Researcher: How does a binder hold a site where aromatic rings, which favor burial, sit among charged groups that favor water? The target is a DUF4262 domain-containing protein from Sphingomonadaceae.

Target sequence: MSDRPLNDYETRILANVRDHGCHVVSVFDSEDDAKSFVYSVGFWESVGQPEVIILGLPAQMGAFAVNETYRQCKAGLQLADGQLIEGLLDGYDVTCMARAVDRQHLIPDYLNSALWYHNFRTGQPLDAVYQLVWTYEGRWPWDEAAPVELLEDQPLLYSGKFH

Starting 74-residue minibinder: SQRERAIAILERVAETSENEDLRRAARRVLAALEEGDWSGLSGELQRDFPLPDSDESVVIEISDNRLRFILLEN

Here is the predicted structure of the unmutated complex.
């Protein structure tokens, strides 16, 4: 555990987890708005579940999905690889699936604040994160007939098909 | 776009924040965006740039040599 003073953002993260149960991070590049994603911080502490990340959607939709996942976990949802989750994309009849993020992708490029927070609070590296995978036109990214656009819009941080 | 919103927040902070240090920091970020060069921004990373009288703010990070925005609401 670090003894240095927290910076402004770290202080805000702690306040959000304390006050709301989690902190929701919407990330986008200054040069490429289309490469945005949203992830959680504090799920482990507040609801005993891994953090979640959702990629390739408008930030408002992604933030809703993360917050709704928090609410469902608070109500008893247990995240596991292959878990189907309903209701994450408000106004759309779309099922999501939780997929375990490979260790090689548990890196600051995707999860900077969650990596920091988990280590800060527990003294241990963050080792469990789930990607919330969404369908497009009824197809999963691993479907052989999946449109090329689905694969380009939703980077896959997990490996293998799910059967 | 959310990029445009983040830049608008930085512009408002640079112009209207009562905190002179924060105004200067926001101007440095905006200048870096215009020049495409983030090498001078170490002091501005993970600094909160709150829009005055609002629940909105922006934080910046650099990852993989790219500047990234985090938009926040209270």
């Amino acid at each position: 555990m670090s003894d240095r003073p927290l910076n402004d953002y770290e202080t805000r993260i702690l306040a959000n987890v304390r006050d709301h149960g989690c902190h929701v991070v919407s990330v986008f590049d200054s040069e490429d708005d289309a490469k945005s994603f949203v992830y959680s911080v504090g799920f482990w502490e507040s609801v005993g579940q891994p953090e979640v990340i959702i990629l390739g959607l408008p930030a408002q939709m992604g933030a809703f999905a993360v917050n709704e996942t928090y609410r469902q976990c608070k109500a008893g949802l247990q995240l596991a690889d292959g878990q189907l989750i309903e209701g994450l994309l408000d106004g759309y009849d779309v099922t999501c699936m939780a997929r375990a993020v490979d260790r090689q992708h548990l890196i600051p490029d995707y999860l900077n604040s969650a990596l920091w927070y988990h280590n800060f609070r527990t003294g241990q590296p963050l080792d469990a994160v789930y990607q919330l995978v969404w369908t497009y036109e009824g197809r999963w990214p691993w479907d052989e007939a999946a449109p090329v656009e689905l694969l380009e819009d939703q980077p896959l941080l997990y490996s293998g098909k799910f059967h | 776009s959310q990029r445009e919103r983040a830049i608008a927040i930085l512009e408002r902070v640079a112009e209207t924040s009562e905190n002179e240090d924060l105004r200067r920091a926001a101007r440095r970020v905006l200048a870096a965006l215009e020049e495409g060069d983030w090498s001078g921004l170490s002091g501005e990373l993970q600094r909160d740039f709150p829009l005055p009288d609002s629940d909105e703010s922006v934080v910046i990070e650099i990852s993989d040599n790219r500047l990234r925005f985090i938009l926040l609401e209270n």

Modeller: The binder lays its second strand along target Phe28 and Ser30, while a loop meets target Asp8, Tyr9 and Arg12. All structures and outcomes here are computed, not measured. Each mutant is compared with the template, the best design so far.

Researcher: Is D48I, in that loop, an upgrade?

Modeller: Yes, a predicted upgrade, and it becomes the template. Isoleucine gives up a salt bridge to target Arg12 but lies against Asp8, Tyr9 and Arg12 together. Covering their nonpolar portions probably outweighs the lost charge pair.

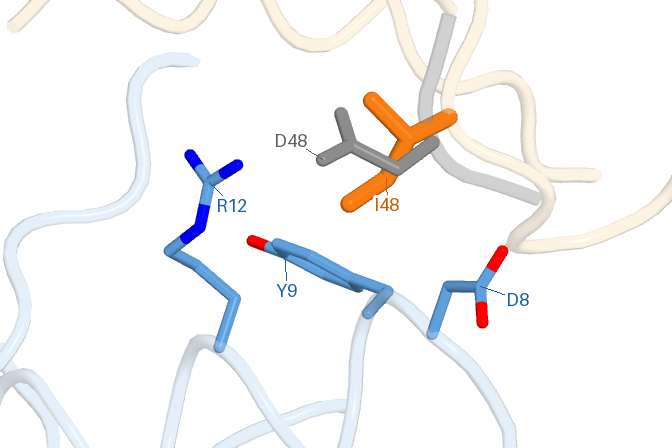
D48I beside target Asp8, Tyr9 and Arg12, with the old side chain gray, the new one orange and target residues blue. Dashes in these pictures mark polar contacts in a single prediction; only those that persist from model to model count as bonds in the text.

Researcher: How would you categorise I48E?

Modeller: Affinity-reducing, as modelled. Glutamate restores the salt bridge to target Arg12 but loses isoleucine's packing, which seems to matter more.

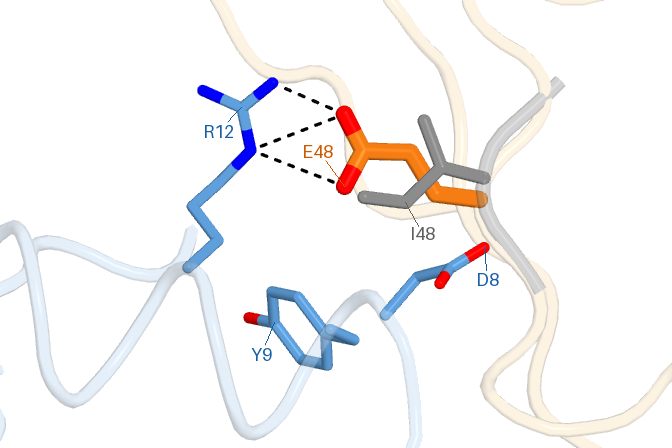
I48E with target Asp8, Tyr9 and Arg12.

Researcher: Could D64T, in the loop between the binder's strands, cost some grip?

Modeller: Yes, the predicted grip loosens. Threonine replaces a like-charge encounter with target Asp109 by a hydrogen bond. However, both it and binder Ser63 lose packing against Asp109, which may cancel the benefit.

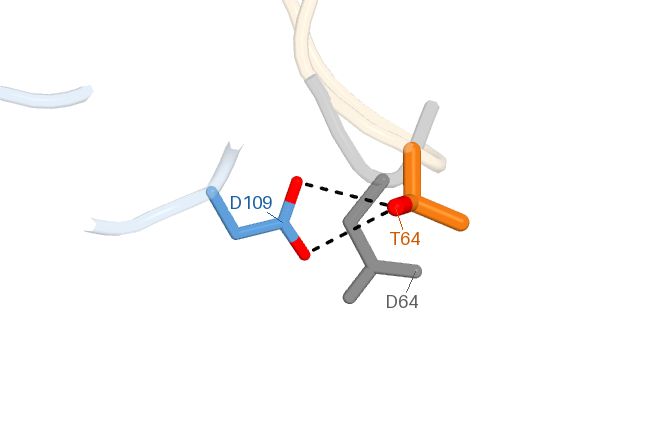
D64T with target Asp109.

Researcher: Does D64K outperform the template?

Modeller: No, it is predicted to underperform. Lysine forms a salt bridge to target Asp109, but packing elsewhere against target Asn112 and Ser30 disappears. Matching charges is apparently not enough here.

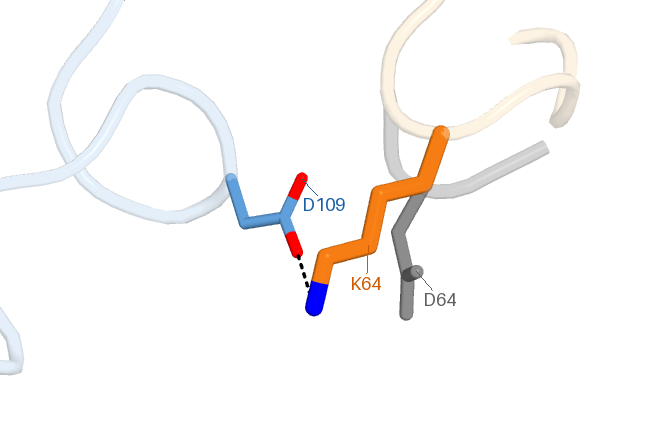
D64K with target Asp109.

Researcher: Is Q2F, in the first helix, an upgrade?

Modeller: More of a sidegrade, by prediction. Like glutamine, phenylalanine touches target Phe28. It adds a backbone hydrogen bond to target Asp33, but binder Ala6 and Phe69 stop packing against Phe28, perhaps an even trade.

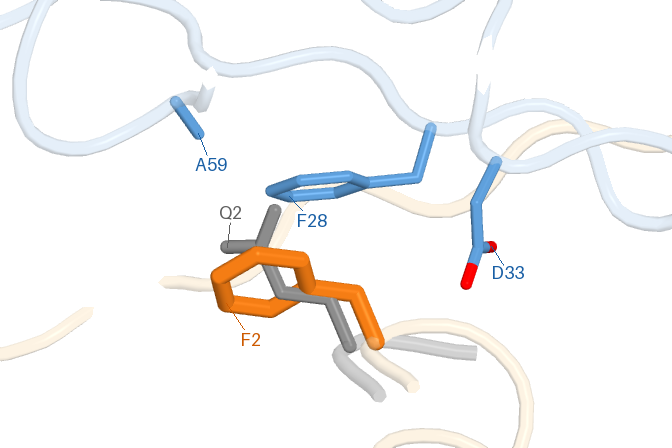
Q2F with target Phe28, Asp33 and Ala59.

Researcher: Which category fits R3G, next door?

Modeller: Affinity-reducing in the predictions. Arginine hydrogen-bonds with target Ser30 and Asp33, whereas glycine only grazes that loop. Glycine may also loosen the helix.

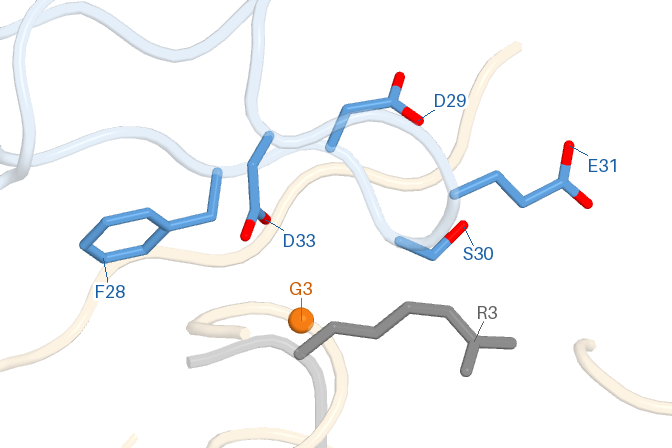
R3G with target Asp29, Ser30 and Asp33.

Researcher: Could S1R, at the binder's tip, weaken its hold?

Modeller: No, the modelled hold stays about the same. Serine's hydrogen bond to target Asp33 gives way to a glancing contact, suggesting that bond contributes little.

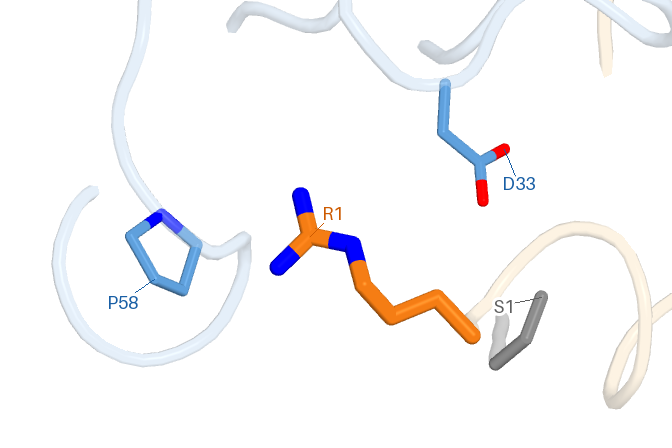
S1R with target Asp33 and Pro58.

Researcher: Is it fair to say I48Y beats the template?

Modeller: No, its computed performance is far worse. Tyrosine still contacts target Asp8 and Tyr9 and hydrogen-bonds to Arg12, but bonds elsewhere to target Asn7 and Asp33 vanish. The larger ring may shift the binder's seating.

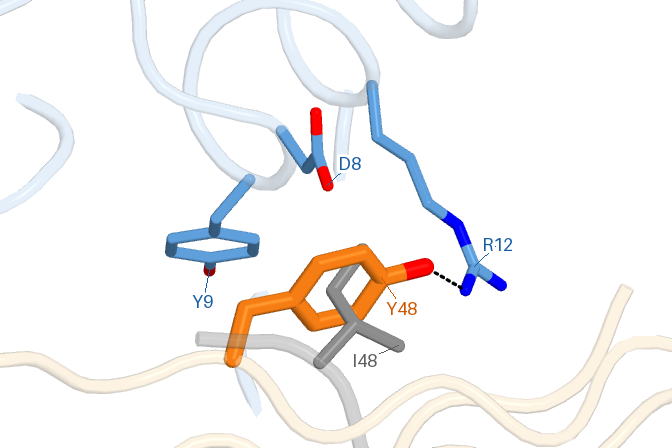
I48Y with target Asp8, Tyr9 and Arg12.

Researcher: Is Q46K, in the same loop, an upgrade?

Modeller: No, a predicted downgrade. Lysine stays against target Tyr9 and gains a salt bridge to Glu10, but loses glutamine's hydrogen bond to Asn7. These contacts alone do not explain the decline.

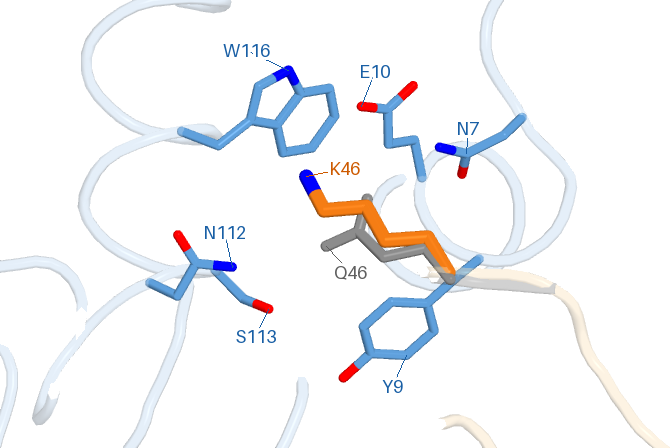
Q46K with target Asn7, Tyr9 and Glu10.

Researcher: How would you classify R3D?

Modeller: Affinity-reducing, as computed. The hydrogen bonds from this position to target Ser30 and Asp33 go, and aspartate places a negative charge near Asp33, probably repelling it.

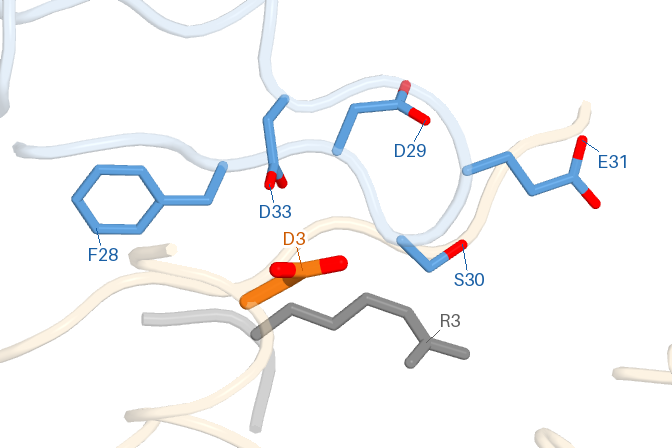
R3D with target Ser30, Glu31 and Asp33.

Researcher: Could A6I, further along the first helix, cost any grip?

Modeller: No, the expected grip is much as before. Either side chain touches target Phe28, but with isoleucine, binder Phe69 loses its packing there. The extra bulk seems only to redistribute contact.

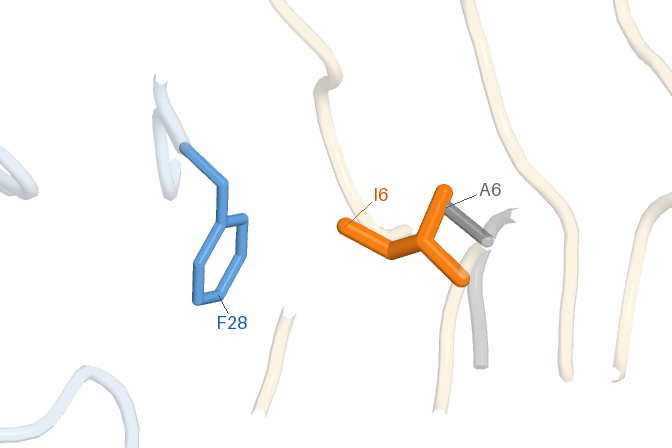
A6I with target Phe28.

Researcher: Does F69L, on the second strand, outperform the template?

Modeller: No, it is predicted to fall far short. Leucine keeps the backbone bond and packing with target Phe28 but no longer reaches Ser30. The broad ring may be needed to span both.

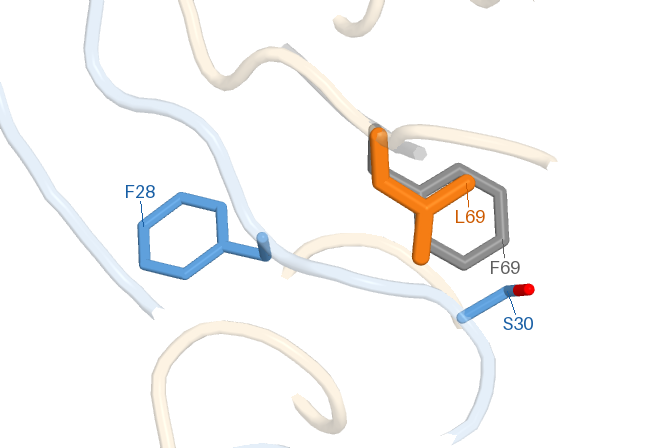
F69L with target Phe28 and Ser30.

Researcher: Is L71M, on that same strand, an upgrade?

Modeller: Yes, a modelled upgrade, making D48I+L71M the template. Methionine retains contact with target Phe28 and adds a backbone-to-backbone hydrogen bond with Ser26. Its flexibility may ease strand pairing, though that bond also appears in mutants that do not improve, so it cannot be the whole explanation.

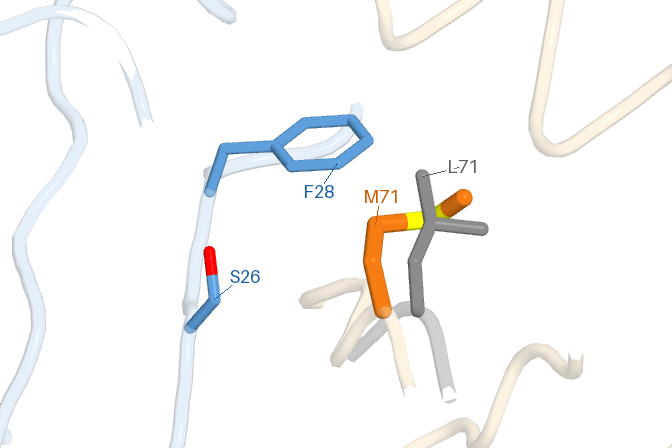
L71M with target Ser26 and Phe28.

Researcher: Where does Q46G fall?

Modeller: Affinity-neutral, by prediction. Glycine loses the bond to target Asn7 and the packing against Tyr9, yet keeps the backbone bond to Tyr9 and adds one to Asp8. Backbone contact may compensate. The template keeps glutamine.

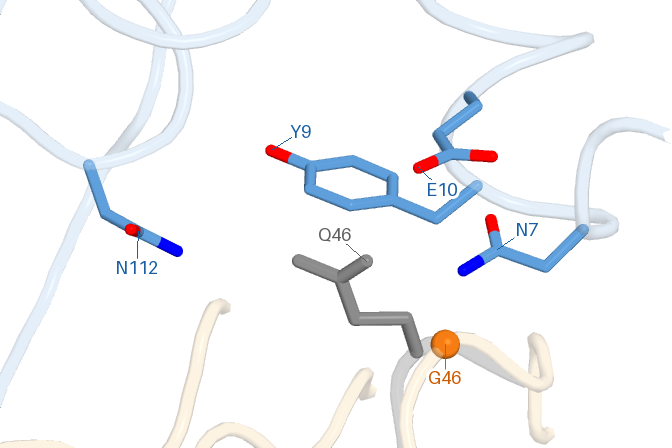
Q46G with target Asn7, Tyr9 and Glu10.

Researcher: Could F69L cost grip with binder Met71 now in place?

Modeller: Yes, the predicted grip loosens greatly. Leucine keeps the backbone bond to target Phe28 but now packs against neither Phe28 nor Ser30. Strand pairing alone appears insufficient.

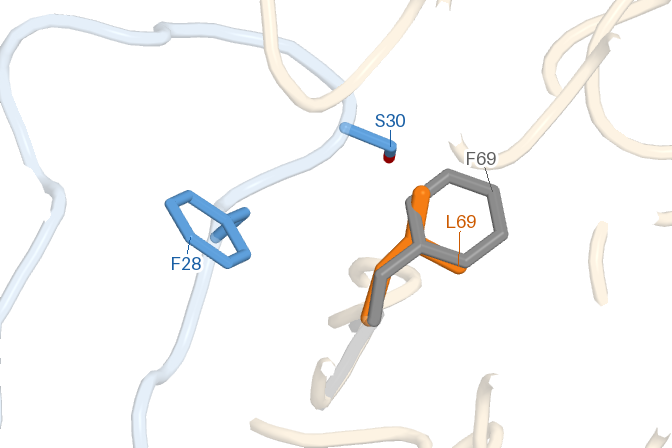
F69L with target Phe28 and Ser30.

Researcher: Does E61D, on the first strand, beat the template?

Modeller: No, it underperforms by a wide margin in the predictions. Both acids hydrogen-bond to target Asn112, so the contacts leave this unexplained. The shorter side chain might make that bond with poorer geometry.

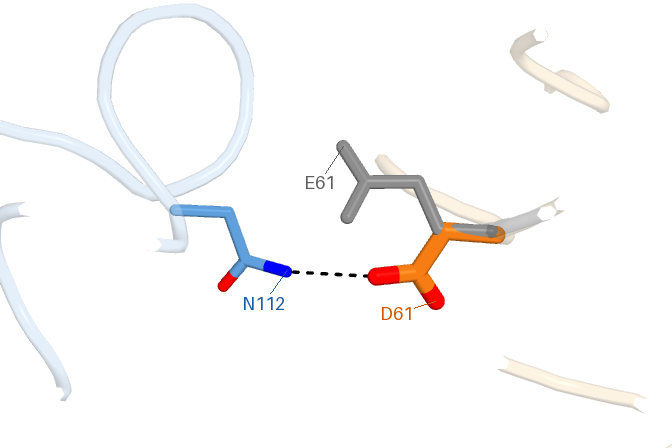
E61D with target Asn112.

Researcher: Is I48P an upgrade?

Modeller: No, a large predicted downgrade. Isoleucine rests against target Asp8, Tyr9 and Arg12, but with proline the binder cannot be placed reliably. Proline's constrained backbone may distort the loop.

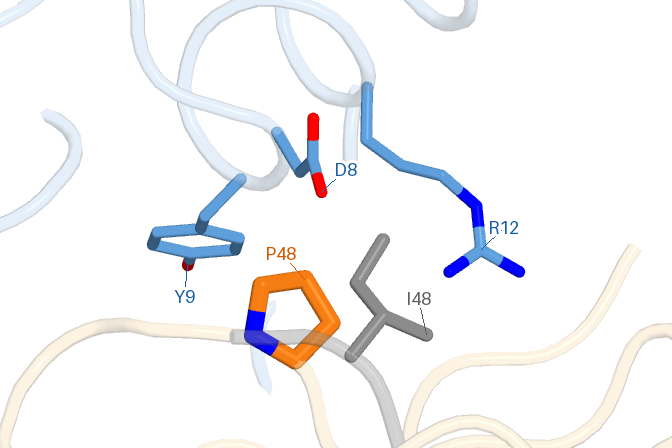
I48P with target Asp8, Tyr9 and Arg12.

Researcher: How would you categorise Q46V?

Modeller: Strongly affinity-reducing, as computed. The bound arrangement is too uncertain to say what replaces glutamine's contacts with target Asn7 and Tyr9. Since glycine is tolerated, valine's branching near the backbone is a likelier problem than the missing amide.

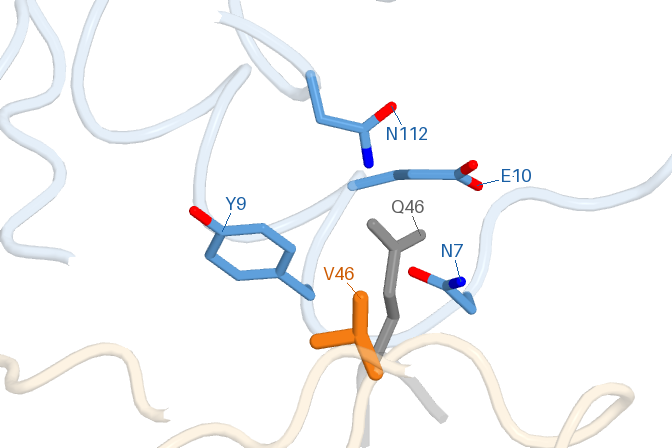
Q46V with target Asn7, Tyr9 and Glu10.

Researcher: Which design is best overall?

Modeller: D48I+L71M, predicted to bind far better than the start, with a confidently modelled interface.

Its sequence: SQRERAIAILERVAETSENEDLRRAARRVLAALEEGDWSGLSGELQRIFPLPDSDESVVIEISDNRLRFIMLEN

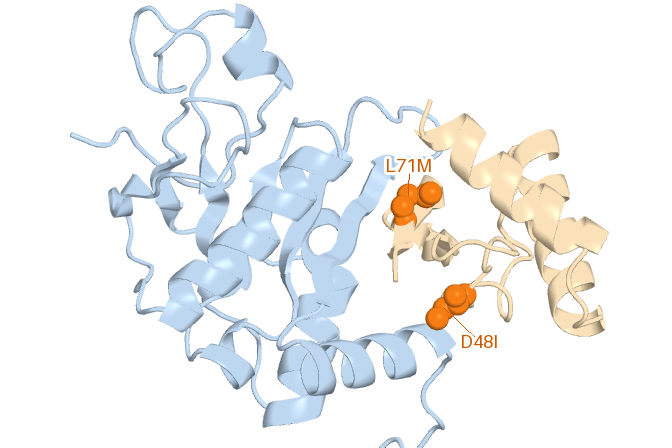
The final complex, with the target pale blue, the binder pale orange and the D48I+L71M side chains as orange spheres.

Researcher: What does this target want from a binder?

Modeller: The predictions favor a strand paired with target Ser26, Phe28 and Ser30, carrying aromatic Phe69 and flexible Met71 against the target's Phe28 ring. They also favor nonpolar, moderately sized Ile48 against target Asp8, Tyr9 and Arg12. Around these anchors, the binder does best keeping Arg3 by target Ser30 and Asp33, Glu61 by target Asn112, and Asp64 despite nearby target Asp109. Binder position 46 accepts glutamine or glycine, while the larger residues tried at 1, 2 and 6 change little.

They disfavor acids, tyrosine or proline at 48, lysine or valine at 46, glycine or aspartate at 3, threonine or lysine at 64, and smaller replacements at 61 and 69. Above all, they caution against trading close packing for a salt bridge.